User: The target is a DUF4911 domain-containing protein from the Terrabacteria group: MTTILGIKLFERVTTAADFQKILSEYGCFIKTRIGLHSVSDGICAPNGIVLIEFIGNDETLAEFEKALNSLGKIEIQKMTFK

The starting antibody Fv, numbered sequentially along each chain, is: VH: QVQLQESGPGLVKPSETLSLTCTVSGGSISDIDSAWGWIRQPPGKGLEWIGSIFSGKKILYNPSLKSRVTISVDTSKNQFSLKMNSMTAADTAVYYCARLDFLLEDEIGEGSGPYFQYWGQGTLVTVSS VL: QSALTQPPSVSGAPGQRVAISCTGSSANTEISNGIHWYQQLPRTAPKLLIYGDNKRASGVPDRFSGSQSGTSASLVITGLQPEDEADYFCQSFDTNKPTQVFGTGTKVTVL

The predicted pose of the binder on its target:
């Protein structure tokens, strides 16, 4: 099962660092990470969007989403493929 | 270069708890991208994954061992540890610690799952009366 | 039940080609998430040879190559040399359980 998460981050230094820590914790379930913004650097836009190809099971996905939502000031959208 | 060294007792009595420590040098266990694991190999047999810890927080255990295994970290000593309860003769094996890495790409479908990049030399643990 | 099956042994003369298969019992999760390969010389720790199906680890000669197709992966050694006599293990990460899975192991004998 593959889920694509779109994650919108609000500009905050602490939130960005904690976000990266969560990605590293679940890194073995993240196959692809893509920054979506207008220019040269990954997540350097004012309110950048990150796409995540998540390949964990439903339980692991729920844990990951819970960890992300604990950050606050974040918006998550997802598409799931069987 | 990252180097790993296992330490702990070579002999454990049946029903007792094994306690092993892996000391990491040439790198930091607290690196945000770091992942560390324990693997064992009974003499003359194959490799069995015990468990892994990612970024010092997310732990995965082999489901067949999960009920009696605990992995922990001590960042001040640059070490991570394995405790395994209720040891039996079937647990006699060489125990390895290892650093995991994984391939993450910026193109969908190019990444890969975690692999064991660096291994310690291993320590034989014998379970005997 | 082992999740990754390998032949117990393969052999070849110096200079020949040998291939080691690694076949998963779980559908696409075990194989499609990348297969990694390790060499274990007698009484030593395993050493990474191939990661992500086909990428050689640092210092590994290009006579070692890996590939993956469908439900199976393969490690190929060309120009077989006496120092290649060792045990070889495949490994993957099953994202559903989740668990790290090692293959059953293959002993390569150089004749």
């Amino acid at each position: 099962m593959t889920t694509i998460l779109g994650i919108k981050l609000f500009e905050r230094v602490t939130t960005a660092a904690d976000f990266q820590k969560i990605l590293s914790e679940y890194g073995c379930f993240i196959k692809t990470r893509i920054g979506l913004h207008s220019v040269s650097d990954g997540i350097c836009a004012p309110n950048g969007i990150v796409l995540i190809e998540f390949i964990g099971n439903d339980e692991t996905l729920a844990e990951f989403e819970k960890a992300l939502n604990s950050l606050g000031k974040i918006e998550i959208q997802k598409m799931t493929f069987k | 270069q990252v180097q790993l060294q296992e330490s702990g007792p070579g002999l454990v009595k049946p029903s007792e708890t094994l306690s092993l420590t892996c000391t990491v040098s040439g790198g930091s266990i607290s690196d945000i991208d770091s992942a560390w694991g324990w693997i064992r190999q009974p003499p003359g047999k194959g490799l069995e994954w015990i468990g892994s810890i990612f970024s010092g927080k997310k732990i995965l255990y082999n489901p067949s061992l999960k009920s009696r295994v605990t992995i922990s970290v001590d960042t001040s000593k640059n070490q991570f540890s394995l405790k395994m309860n209720s040891m039996t003769a079937a647990d006699t094996a060489v125990y390895y610690c290892a650093r995991l890495d994984f391939l993450l790409e910026d193109e969908i479908g190019e990444g890969s799952g975690p692999y064991f990049q660096y291994w310690g030399q291993g320590t034989l643990v014998t379970v005997s009366s | 039940q082992s999740a990754l099956t390998q032949p117990p042994s393969v052999s070849g003369a110096p200079g020949q080609r040998v291939a080691i298969s690694c076949t998963g019992s779980s559908a696409n999760t075990e194989i499609s998430n990348g297969i990694h390969w390790y060499q274990q010389l007698p009484r030593t720790a395993p050493k990474l040879l191939i990661y992500g199906d086909n990428k050689r680890a640092s210092g590994v000669p290009d006579r070692f190559s890996g590939s993956q197709s469908g439900t199976s992966a393969s490690l190929v050694i060309t120009g077989l040399q006496p120092e290649d006599e060792a045990d070889y293990f495949c490994q993957s990460f099953d994202t559903n359980k989740p668990t790290q899975v090692f293959g059953t192991g293959t002993k390569v004998t150089v004749l």

Model: All structures and binding effects here are predicted by computation rather than measured.

User: What does heavy-chain P114W + light-chain P98F do?

Model: Predicted binding is sharply reduced. Heavy-chain P114 rests against target C28, and light-chain P98 against target F29. The larger rings may crowd this patch, but the mutant has no reliable placement to show it.

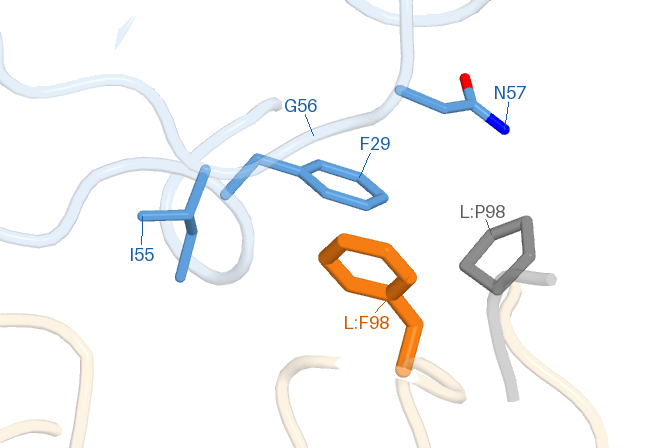
Light-chain P98F near target F29 and I55, with the old side chain gray, the new one orange and target residues blue. These views use one predicted model apiece and draw its polar contacts as dashes; a bond that most other predictions lack is treated as absent in the text.

User: And heavy-chain S55A + light-chain S32D?

Model: Predicted binding is essentially unchanged, so the starting design remains the parent. Heavy-chain A55 lies against target S24 and E25, without the serine's backbone hydrogen bond to target K21. Light-chain D32 keeps its backbone bond to target K31, which needs no particular side chain.

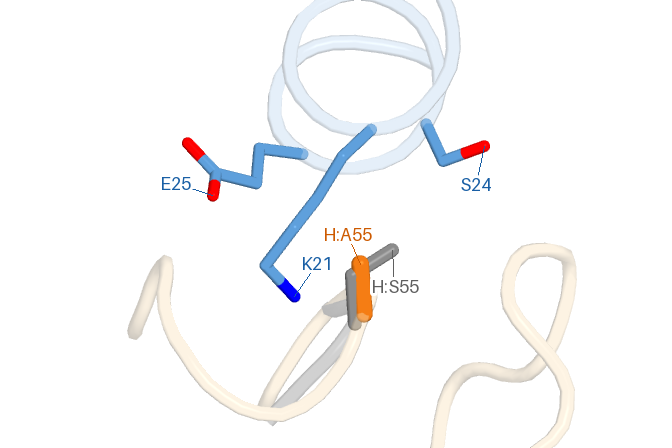
Heavy-chain S55A beside target K21, S24 and E25.

User: How about heavy-chain P114Y + light-chain T95S?

Model: The pair is predicted to be tolerated, without displacing the parent. Heavy-chain Y114 keeps target C28, reaches G27 and hydrogen-bonds to the S24 backbone. Light-chain S95 still bonds to target I55 but, lacking threonine's methyl, loses F29. Gains and losses may cancel.

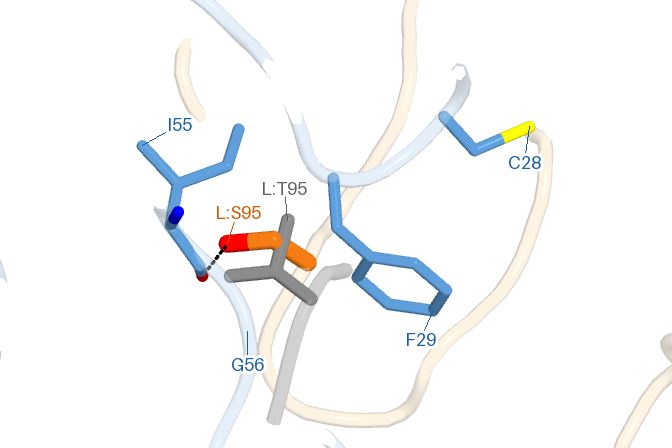
Light-chain T95S near target F29 and I55.

User: What about heavy-chain D33I + S55D?

Model: Computed binding goes down steeply. Isoleucine cannot make heavy-chain D33's side-chain hydrogen bond to target S24, and heavy-chain D55 would put negative charge beside target E25. With no dependable model of the complex, both explanations are guesses.

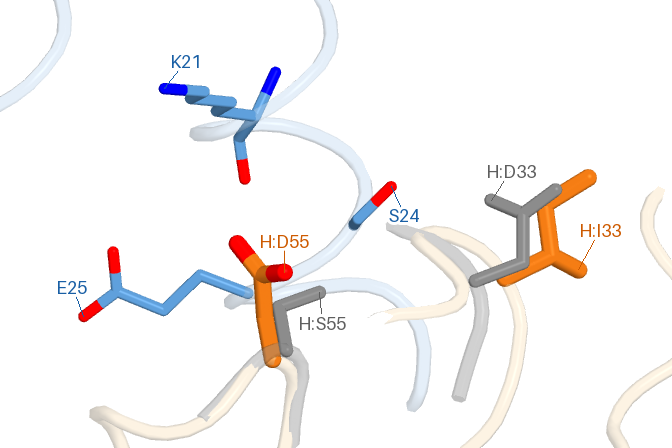
Heavy-chain S55D and D33I near target K21, S24 and E25.

User: And heavy-chain G111Q + light-chain P98F?

Model: The mutant ranks level with the parent, which stays. Heavy-chain G111 only grazes target K31, whereas glutamine hydrogen-bonds to target G27, I30, K31 and R33. Light-chain F98 adds target I55 to its F29 contact, but bonds to target S24 and I55 disappear elsewhere. Since P98F fits here, the earlier loss probably involves heavy-chain P114W.

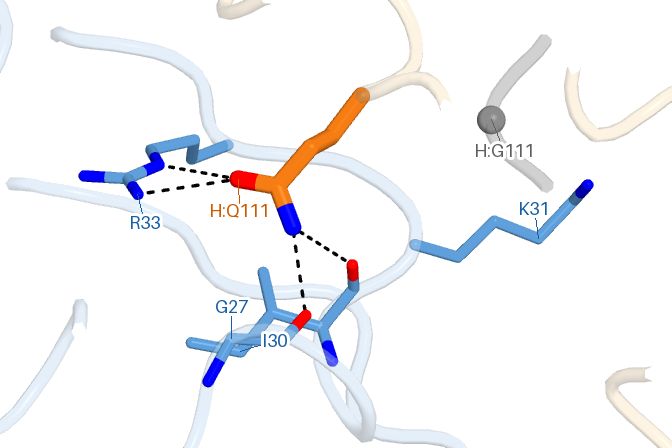
Heavy-chain G111Q among target G27, I30, K31 and R33.

User: What happens with heavy-chain G56L + light-chain T95P?

Model: Predicted binding is improved, and this becomes the parent. Light-chain P95, in CDR-L3, stays against target F29 and I55 but loses threonine's hydrogen bond. Heavy-chain position 56 has no lasting contact before or after. The contacts don't explain the gain, though either edit might steady its loop.

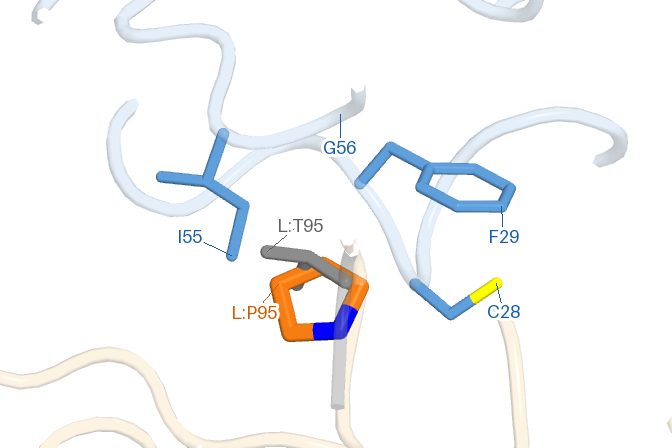
Light-chain T95P beside target F29 and I55.

User: And heavy-chain F54L + G111A?

Model: This is a predicted loss. Heavy-chain L54 still meets target E25 and C28, and heavy-chain A111 gains contact with target K31. Leucine may cover that surface less well than a flat ring, but the edits aren't separated.

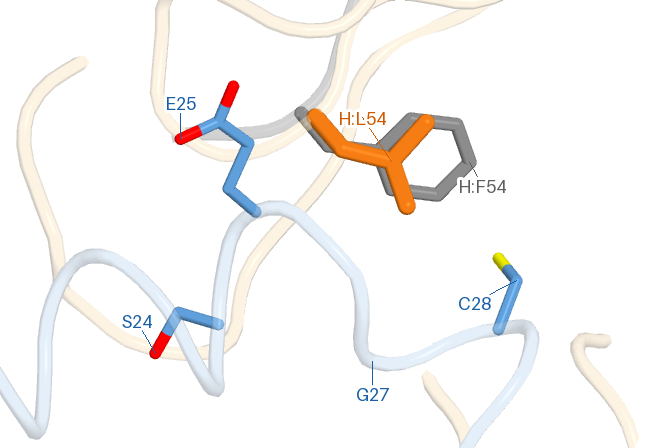
Heavy-chain F54L beside target E25 and C28.

User: How does heavy-chain K58V + light-chain P95M fare?

Model: It ranks far lower. Heavy-chain K58 lies along target E25 and Y26 and forms a salt bridge with E63, which valine cannot. Methionine replaces the compact light-chain proline beside target F29 and I55. The mutant's position is too uncertain to blame either edit.

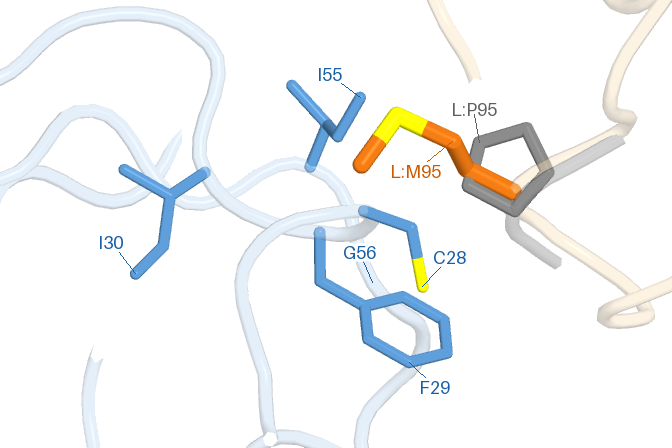
Light-chain P95M near target F29 and I55, with the mutant overlaid on the parent's pose.

User: What about heavy-chain S55Y + G111S?

Model: Computed binding goes up, and both edits enter the parent. Heavy-chain Y55 adds target K21 to its S24 and E25 contacts, plausibly laying its ring along the lysine's nonpolar stem. Heavy-chain S111 touches target K31 and hydrogen-bonds to its backbone, where glycine only brushed it. Either may contribute, and the gain comes despite heavy-chain D33 losing its bond to target S24.

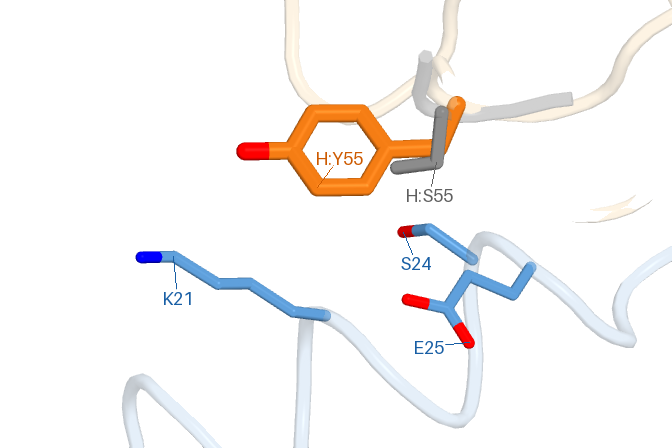
Heavy-chain S55Y beside target K21, S24 and E25.

User: And heavy-chain I32V + light-chain P98E?

Model: The pair is predicted to be very damaging. The shorter heavy-chain V32 keeps its backbone bond to target S24 but no longer nestles against Q20, K21 and S24. Light-chain E98 retains target F29 and bonds to N57 and T60, while light-chain P95 loses F29. Lost packing, or charge beside a hydrophobic patch, could be responsible.

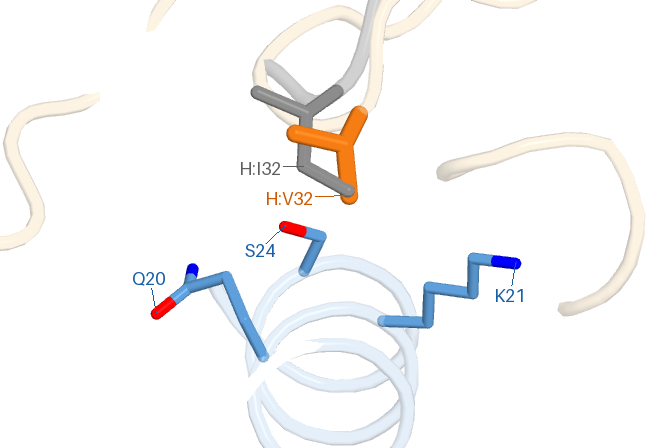
Heavy-chain I32V near target Q20, K21 and S24.

User: What does heavy-chain K57G + light-chain K97T do?

Model: It gives a predicted gain and becomes the parent. Heavy-chain position 57 trades side-chain contact with target E25 for a backbone hydrogen bond. Heavy-chain Y55 now bonds to target E25 too, while losing some packing, and heavy-chain L56 reaches target K21 and I22. Light-chain position 97 loses only a faint touch on target N57. Glycine may let CDR-H2 reseat, although its effect isn't isolated.

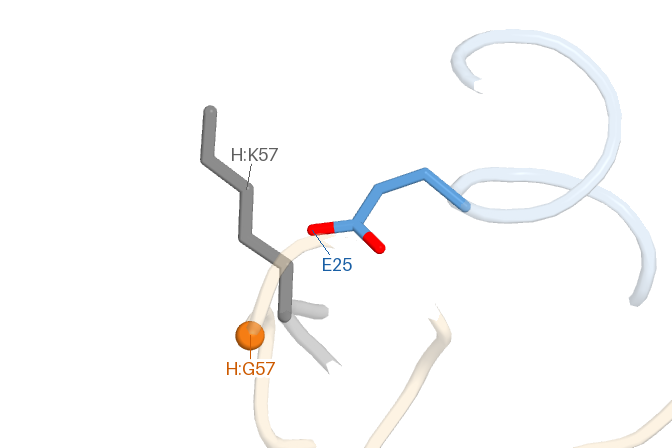
Heavy-chain K57G beside target E25.

User: And heavy-chain K58L + light-chain Q100S?

Model: Predicted binding is reduced. Heavy-chain L58 retains target E25 and Y26 but cannot form the E63 salt bridge. Light-chain S100 gives up a marginal contact with target C28. The missing charge is the likelier cause, though heavy-chain I32 and E107 also lose contacts.

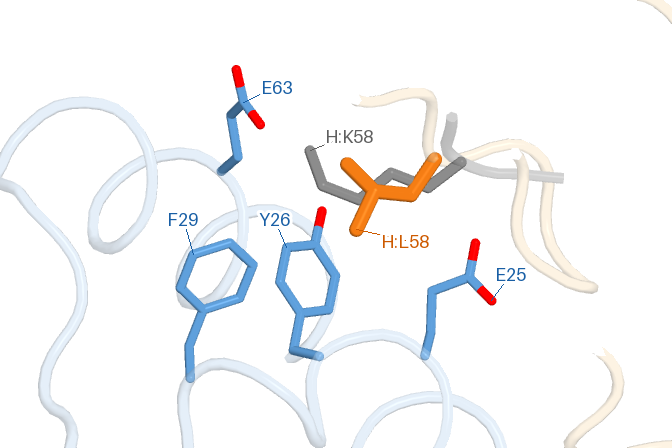
Heavy-chain K58L near target E25, Y26 and E63.

User: How about heavy-chain L104G + D106L?

Model: Computed binding hardly moves, and the parent stays. Glycine loses heavy-chain L104's contacts with target I30 and R33, including a backbone bond, while heavy-chain position 106 only skims R33 either way. The leucine at 104 appears dispensable, unless the other edit compensates.

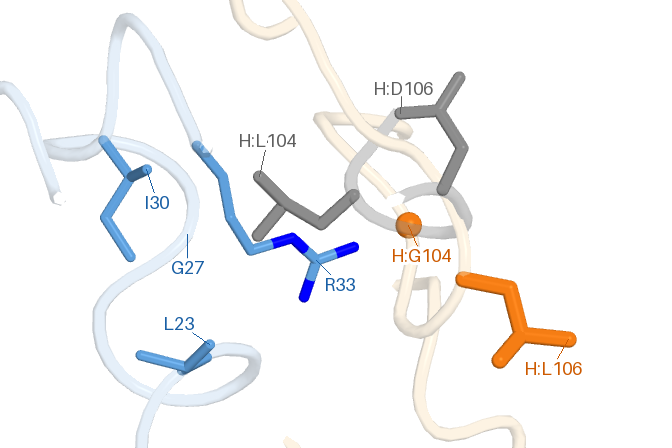
Heavy-chain L104G and D106L near target I30 and R33.

User: And heavy-chain F54L + L104I?

Model: The predicted loss is large. Heavy-chain L54 keeps target E25 but loses C28. Heavy-chain I104 only brushes target G27, I30 and R33, without the backbone bond. Since glycine is tolerated there, lost contact alone is a poor explanation, and isoleucine's branching near the backbone may distort CDR-H3.

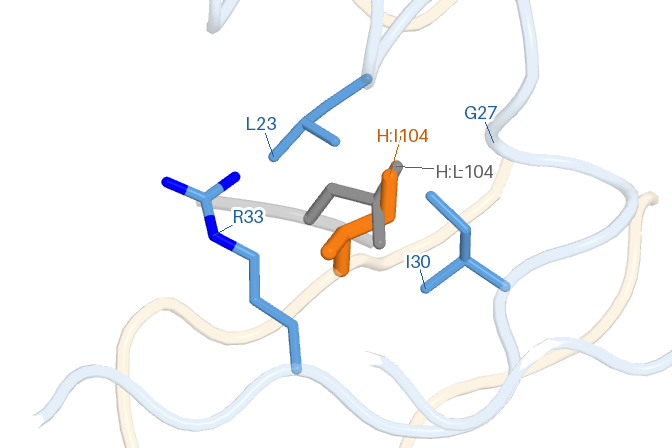
Heavy-chain L104I near target G27, I30 and R33.

User: What about heavy-chain K58L + I108T?

Model: This mutant ranks lower. Heavy-chain L58 again keeps target E25 and Y26 without the E63 salt bridge, and heavy-chain T108 loses only glancing contacts with target R33 and I34. A similar loss with a different partner edit points toward K58L.

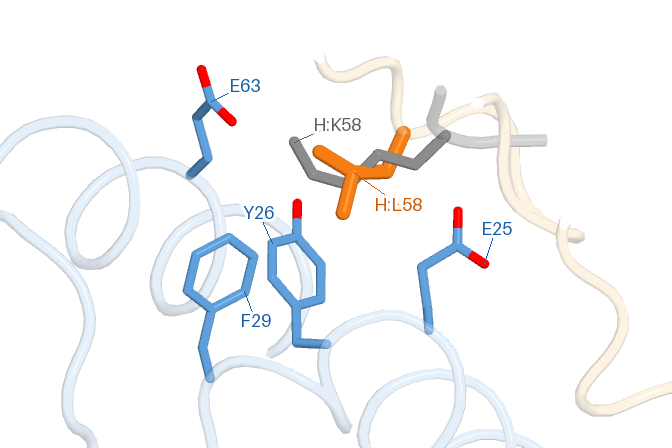
Heavy-chain K58L beside target Y26 and E63.

User: And heavy-chain K58L + L104I?

Model: Computed binding falls a long way. The salt bridge to target E63 is gone, and heavy-chain I104 meets target G27 instead of I30 and R33. Both L104I mutants fare worse than other mutants sharing their partner edit, suggesting that isoleucine adds a penalty of its own.

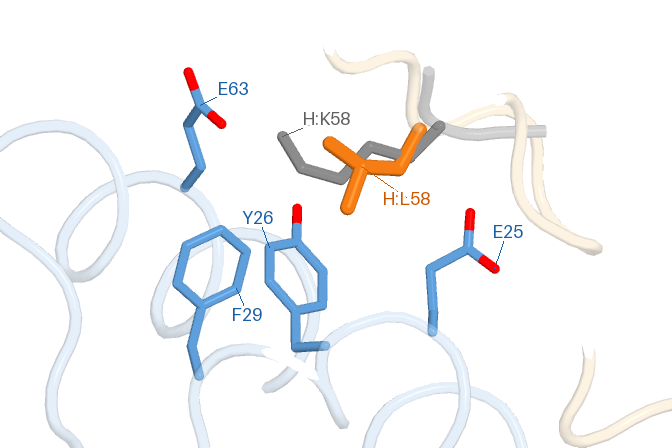
Heavy-chain K58L with target E25, Y26, F29 and E63.

User: Which design is best overall?

Model: The one carrying heavy-chain S55Y + G56L + K57G + G111S and light-chain T95P + K97T. It ranks far higher than the start, with a confidently predicted interface.

Its sequence is: VH: QVQLQESGPGLVKPSETLSLTCTVSGGSISDIDSAWGWIRQPPGKGLEWIGSIFYLGKILYNPSLKSRVTISVDTSKNQFSLKMNSMTAADTAVYYCARLDFLLEDEIGESSGPYFQYWGQGTLVTVSS VL: QSALTQPPSVSGAPGQRVAISCTGSSANTEISNGIHWYQQLPRTAPKLLIYGDNKRASGVPDRFSGSQSGTSASLVITGLQPEDEADYFCQSFDPNTPTQVFGTGTKVTVL

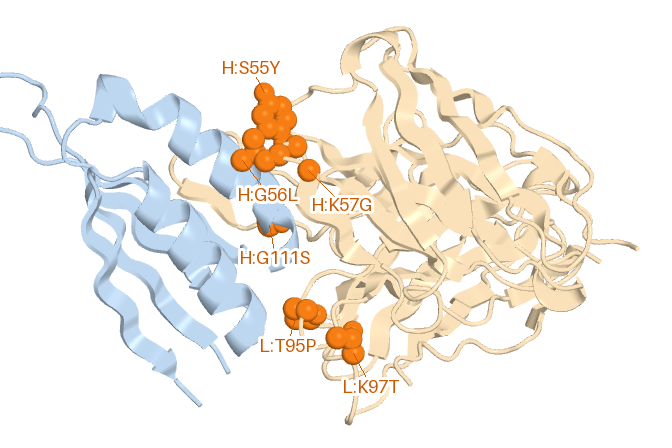
The final complex, with the target pale blue, the binder pale orange and side chains that differ from the start as orange spheres.

User: What does this target want from a binder?

Model: Along target Q20 to Y26, the predictions favor nonpolar contact from heavy-chain I32, Y55 and L56, with glycine at heavy-chain 57 and CDR-H2 backbone bonds to target E25. They also favor a positive heavy-chain K58 reaching target E63.

Target C28, F29 and I55 suit rings and other hydrophobic side chains, supplied by heavy-chain F54, L60 and P114 and light-chain F93, P95 and P98. Target K31, R33 and G35 offer backbone pairing to heavy-chain S111, G109 and E107, respectively.

The predictions argue most consistently against heavy-chain L104I, F54L and replacing K58 with a hydrophobic residue. Heavy-chain P114W, I32V, D33I and S55D and light-chain P95M and P98E are also suspect, though each appears in just one pair. Extra hydrogen bonds alone do not reliably improve predicted binding.